The target was a GxxExxY protein from Flavobacteriaceae, possibly a single domain of it: MDDLIYKDALEFEFNENNIHYEREKEYSVNYKNSILKHKFYADFIIHDKIILEIKTVECFNNSHYNQCLNYLKISGNKLAILVNFNLTSLEYKRIVDTKK

The starting nanobody, numbered sequentially rather than by an antibody scheme, was: QVQLVESGGGSVQAGGSLRLSCAASGSGFILLQVGWFRQAPGKEREGVAALNALTGPTYYADSVKGRFTVSLDNAKNTVYLQMNSLKPEDTALYYCAARAFLYDSALNVDVEVYWGQGTQVTVSA

This is the structural model for those sequences.
Amino acid sequence: MDDLIYKDALEFEFNENNIHYEREKEYSVNYKNSILKHKFYADFIIHDKIILEIKTVECFNNSHYNQCLNYLKISGNKLAILVNFNLTSLEYKRIVDTKK
Amino acid sequence: QVQLVESGGGSVQAGGSLRLSCAASGSGFILLQVGWFRQAPGKEREGVAALNALTGPTYYADSVKGRFTVSLDNAKNTVYLQMNSLKPEDTALYYCAARAFLYDSALNVDVEVYWGQGTQVTVSA
């Protein structure tokens, strides 16, 4: 519930500040050279460059990080920002494609 | 870039009230989350109150529920902490903190957390 309303409010702010974005961008997940059945939807793509992913969790785990890494690999984007909107936490994580 | 400047600290007798302010200034930012933290001598810093800057929900530490109120004036980008029924144990250095989405004309974006320098609150018995 908070995630949906928070995303709506953030979308309003993007529009008010002339920030170009796409919302709920669909990505396929590659795992061991297979495309998984279930798709993931990135919360926002900002300026066609940066993935913004919003969570409301107690803390981040490897699944959250791996989701963002897969978005970067599939999209060709270089940066994902994972933000935890839990009110008791200021946690966020920058996830970069380090291109081996 | 965001700068946070606190004000409103001071000394008050137990049972009194104080109102802290934290003005956020700069350009190219959207406030996501704002809040107040405090640190008393010899103790770890603790969260006091927080507010979702976009949608309004608030959080309060149990020790301050019903006595403290956090609010945000969006027109001024200013966060307030109204502190009522103050107790000596509320004595601490109070910090404003904000998580902000940053953007610029070169299409760069980021999310960062900013801290104020702190304002002292002293409550005498």

Every structure and outcome here was predicted by computation, and none was measured.

The first variant changed the nanobody with T55V in CDR2, where threonine lay against the target's helical residues I5 and Y6. It scored below the parent, the starting design. No reliable pose emerged, so contacts could not explain why swapping a hydroxyl for a methyl hurt.

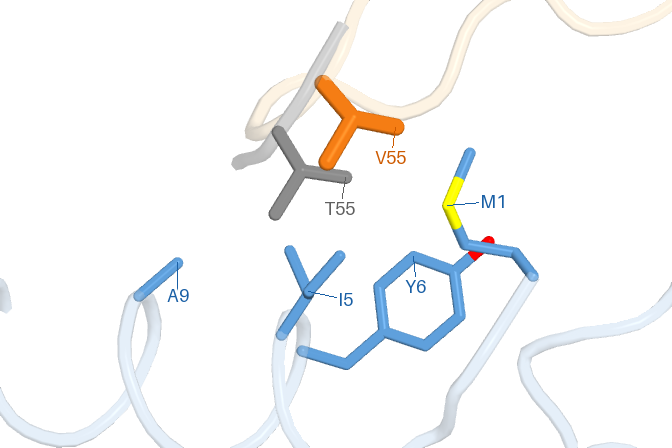
T55V beside target I5 and Y6, with the old side chain gray, the new one orange and target residues blue. These views use one predicted model apiece and draw its polar contacts as dashes; the discussion ignores those that don't recur across predictions.

In CDR3, L107G removed a leucine that rested on the target's loop residue H47 and hydrogen-bonded to it through its own backbone. This variant was predicted to bind more tightly and became the parent. Glycine only brushed target H47 and K49, so the gain may have come from a loop freer to settle.

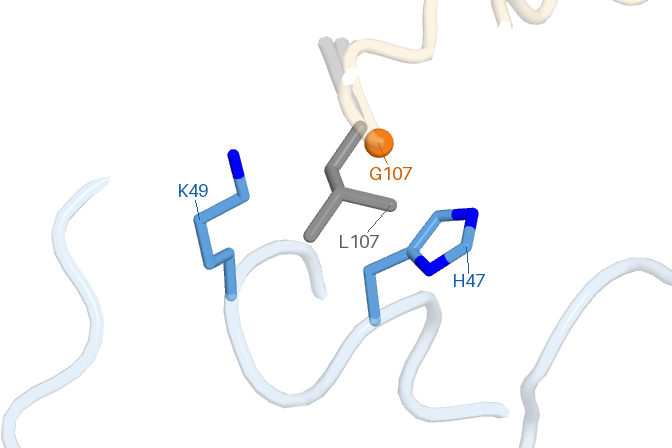
L107G beside target H47 and K49.

D110E and V113I lengthened two CDR3 side chains, an aspartate salt-bridged to target R94 and a valine against target L90 and Y92. The pair scored below the parent. Both interactions survived, leaving no clear explanation.

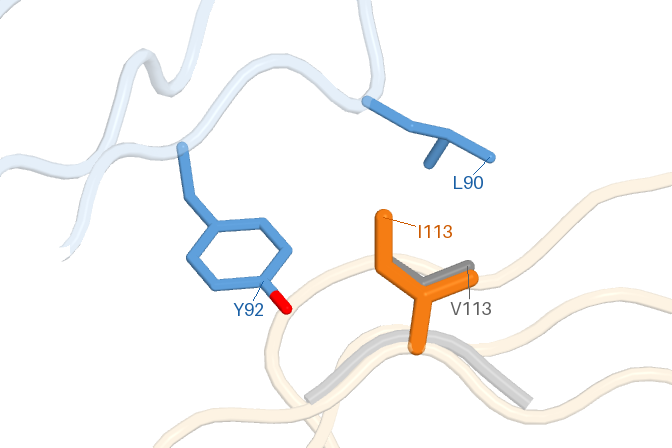
V113I beside target L90 and Y92.

Next came I30L in CDR1 and F101Y in CDR3. The isoleucine had touched target E13 and F14, while the phenylalanine sat among target F14, I19, I46 and L52. Predicted binding was far weaker. With no dependable pose, neither change could be singled out.

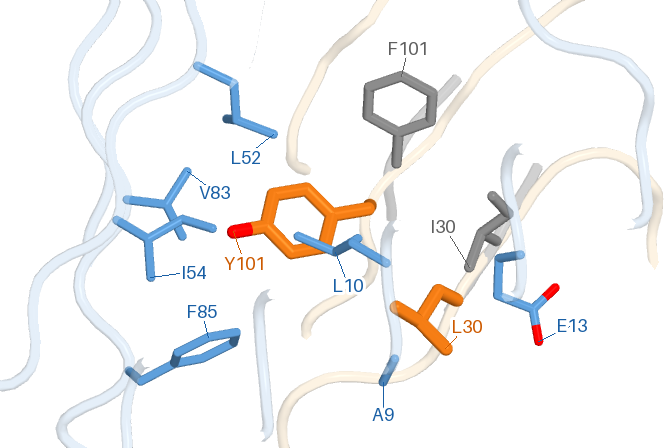
F101Y and I30L with target residues including L10, E13, L52 and F85.

Y103V and V111I altered CDR3, where tyrosine hydrogen-bonded to target N17 and lay against N17 and I19, and valine covered target I81, V83 and Y92. The variant scored far below the parent and had no trustworthy pose. Valine could not supply the tyrosine's hydrogen bond, but crowding by isoleucine was also possible.

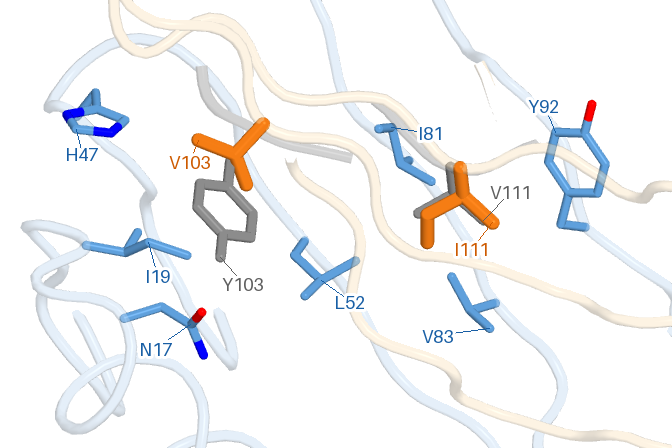
V111I and Y103V with target N17, I19, I81, V83 and Y92.

Another variant combined P57S in CDR2 with R99M and E112S in CDR3. The proline grazed target L87, and the glutamate hydrogen-bonded to target Y92. The arginine lay on target V83 and L90 and hydrogen-bonded to the backbone of N84, S89, L90 and E91. Together the changes were predicted to tighten binding, and all were kept.

Methionine leaned on target L90 and E91, the serines made only glancing contact, and the nanobody's Q33 and A50 gained packing against target L87. Removing a charge from greasy surroundings may have outweighed the lost hydrogen bonds, though no change was tested alone.

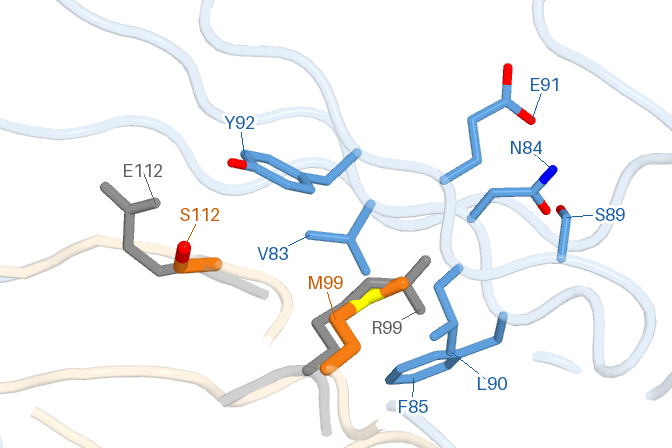
R99M and E112S with target V83, N84, S89, L90, E91 and Y92.

T55V was then made in this parent, whose threonine still touched target I5 and Y6. It scored above the parent and was carried forward. Valine held the same contacts, while the nanobody's M99 shifted from target E91 to V83. A nonpolar side chain plausibly suited this patch, but its earlier setback suggested that the benefit depended on the rest of the design.

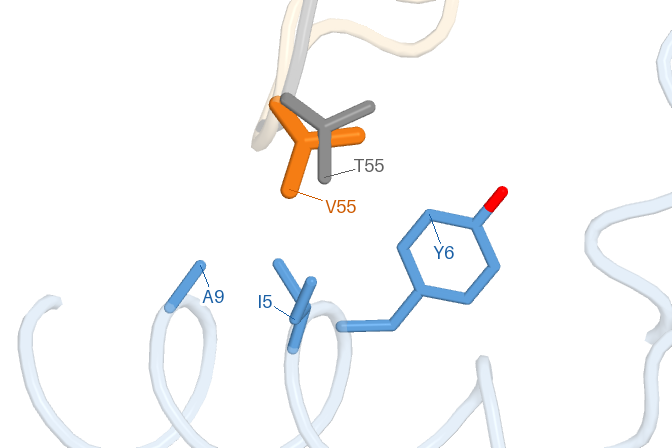
T55V beside target I5, Y6 and A9.

A53S in CDR2 and A100V in CDR3 replaced alanines that had no consistent contact with the target. Predicted binding tightened, making this the parent. Neither new residue made steady contact either, but the nanobody's Q33 gained target L90 while F101 left target I46. The effect was probably indirect, perhaps through loop shape.

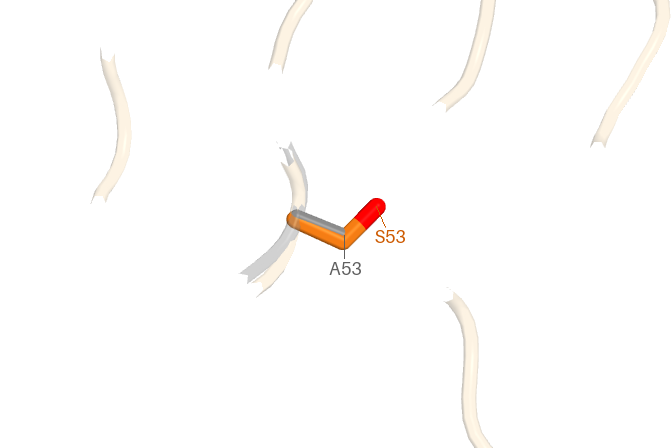
A53S, with no target residue close enough to be drawn.

F101V shrank the side chain that now lay among target F14, I19 and L52. It was predicted to bind far more weakly. Valine hardly reached F14 and lost the others, suggesting that this hydrophobic pocket needed a large occupant.

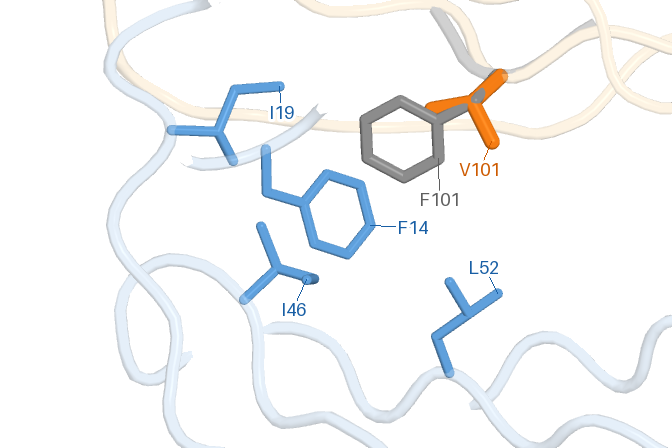
F101V with target F14, I19, I46 and L52.

F101L replaced the same ring, alongside A97M at a CDR3 alanine that skimmed target L90. The result scored far below the parent. Methionine gained packing on L90, but leucine retained only target F14, and the nanobody's Q33 lost its hydrogen bonds to the backbone of target N86 and S89. An underfilled pocket was one likely contributor.

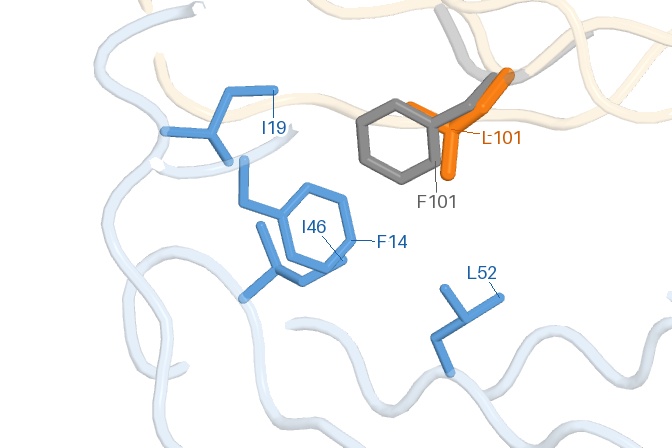
F101L with target F14, I19, I46 and L52.

L32I changed a CDR1 leucine resting on target F85. With it came S57R, at a serine loosely touching target M1, Y6 and L87, and S112R, at one grazing target Y92. This combination was predicted to bind more weakly. Isoleucine kept F85 and R57 formed a salt bridge with target D2, but R112 approached the target's R94. Repulsion between those positive charges may have offset the new bridge.

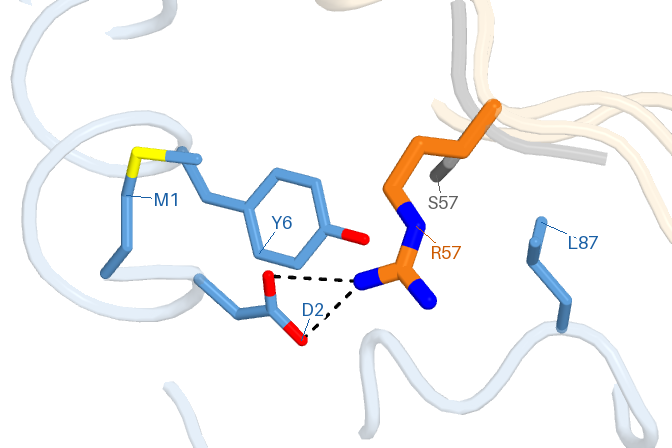
S57R with target M1, D2, Y6 and L87.

L32V, F101L and D110P together altered the residues facing target F85, the F14 pocket and R94, respectively. They scored far below the parent. Valine still met F85, but leucine touched target L10 and F14 instead of reaching I19 and L52, and proline could not form the salt bridge. Q33 in the nanobody again lost its bonds to target N86 and S89. Any of these losses could have contributed.

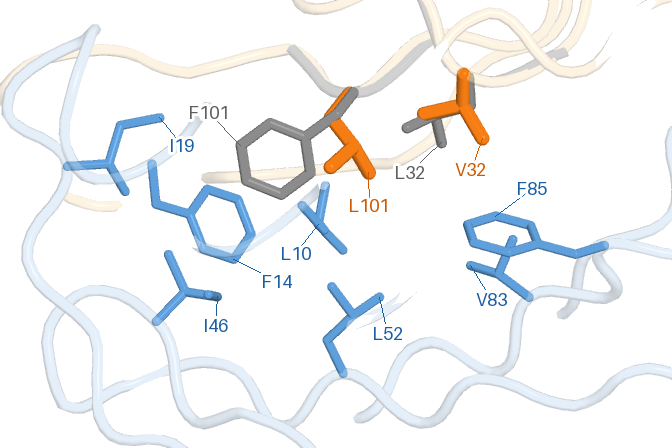
F101L and L32V with target L10, F14, I19, L52 and F85.

Y59F took the hydroxyl off a CDR2 tyrosine lying against target L87 and T88. It scored about level with the parent, which was retained. Phenylalanine made the same contacts, so the hydroxyl appeared dispensable.

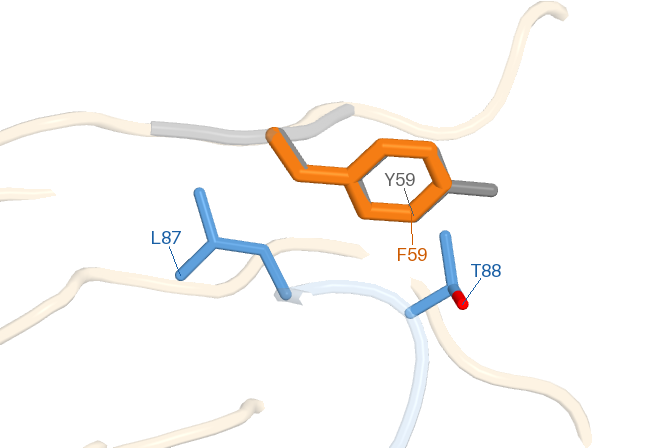
Y59F beside target L87 and T88.

N52Y enlarged a CDR2 asparagine that touched target Y6. It came with S57I and G107N, at residues lightly contacting target M1, Y6 and L87, and target H47 and K49, respectively. The variant was predicted to bind far more weakly.

Tyrosine added packing on target F85 and L87 and hydrogen bonds to the target backbone, and N107 engaged H47 and K49. However, the nanobody's L54 slid from target F85 toward A9 and E13, and F101 lost target I19. The added bulk may have displaced better contacts.

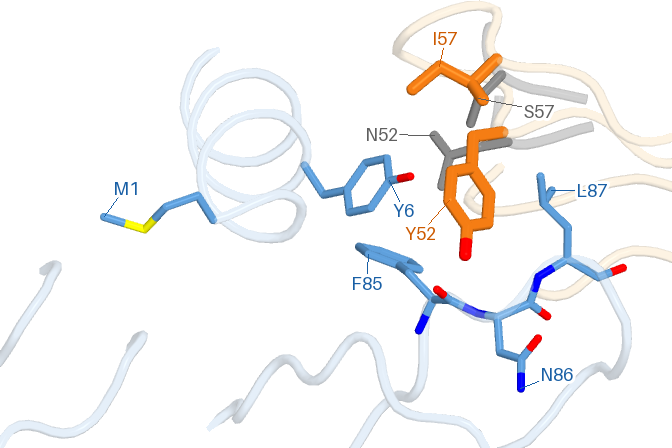
N52Y and S57I with target M1, Y6, F85, N86 and L87.

F101Y on its own added a hydroxyl to the ring among target F14, I19 and L52. It scored below the parent. Tyrosine kept those contacts, so the cost probably lay in putting a polar group into a hydrophobic pocket. The drop was smaller than with valine, consistent with the ring's importance.

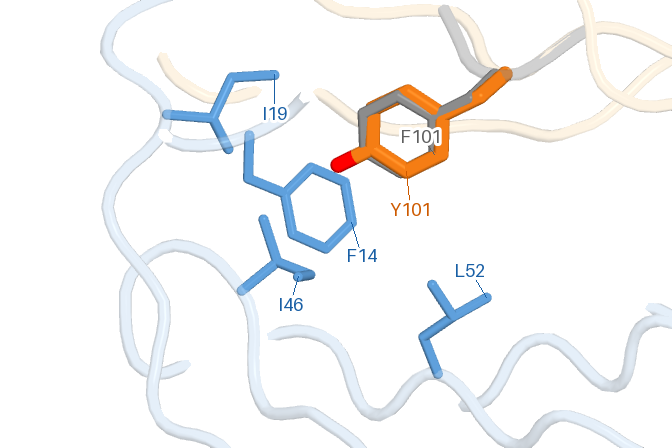
F101Y with target F14, I19, I46 and L52.

N52L, S57L and V113Y enlarged the asparagine on target Y6, the serine near target M1 and L87, and the valine on target L90 and Y92. Predicted binding weakened greatly. The leucines gained hydrophobic contacts, but Y113 lost L90. Once more the nanobody's L54 left target F85 and F101 left target I19, hinting that bulk at 52 and 57 shifted the fit.

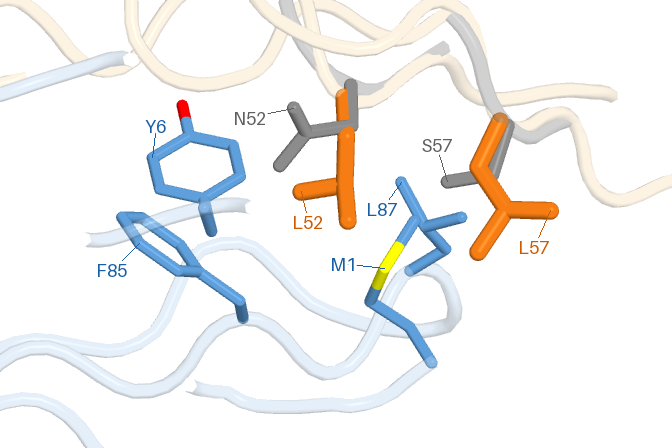
N52L and S57L with target M1, Y6, F85 and L87.

D110E and V111L extended the aspartate paired with target R94 and the valine over target I81, V83 and Y92. This variant scored below the parent. Leucine kept its packing and added a backbone hydrogen bond to Y92, but glutamate lost the salt bridge. Since glutamate had held that bridge earlier, its length alone could not explain the loss.

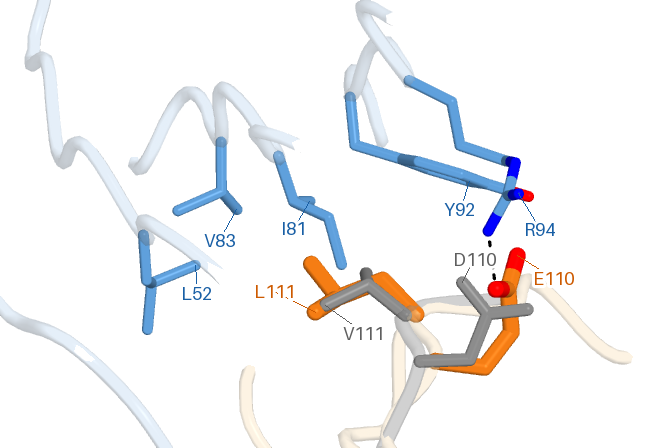
V111L and D110E with target I81, V83, Y92 and R94.

In CDR3, A98R and S112Y replaced residues grazing target L90 and Y92, respectively, while V113S replaced the valine lying on both. Binding was predicted to be weaker. The larger residues gained no firm contact, and S113 traded its packing for a hydrogen bond to the backbone of L90, probably a poor exchange on this hydrophobic surface.

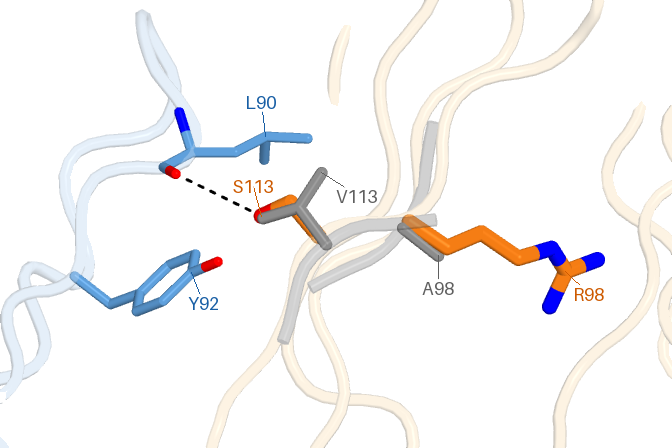
V113S and A98R beside target L90 and Y92.

The best design carried A53S, T55V, P57S, R99M, A100V, L107G and E112S. It scored far above the start and had a confidently predicted interface.

Its sequence was: QVQLVESGGGSVQAGGSLRLSCAASGSGFILLQVGWFRQAPGKEREGVAALNSLVGSTYYADSVKGRFTVSLDNAKNTVYLQMNSLKPEDTALYYCAAMVFLYDSAGNVDVSVYWGQGTQVTVSA

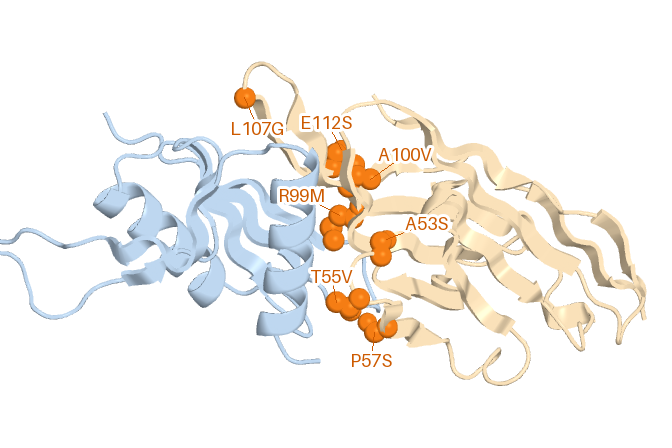
The final complex, with the target pale blue, the nanobody pale orange and side chains that differ from the start as orange spheres.

Overall, the predictions favored closely fitted hydrophobic side chains. The clearest preference was for phenylalanine at nanobody position 101, against target F14, I19 and L52. The best design covered the target's I81, V83, L90 and Y92 with M99, V111 and V113, placed V55 on target I5 and Y6, and set L32 and L54 against target F85. Either tyrosine or phenylalanine served at 59. Polar support came from Q33 to the target backbone, Y103 to target N17 and D110 to target R94, although none was tested alone.

The predictions also favored glycine at 107 and argued against a smaller or more polar residue at 101. Less certainly, because the changes came in groups, they discouraged bulk at 52 and 57, a positive charge near target R94, and new contacts gained at the expense of existing hydrophobic packing.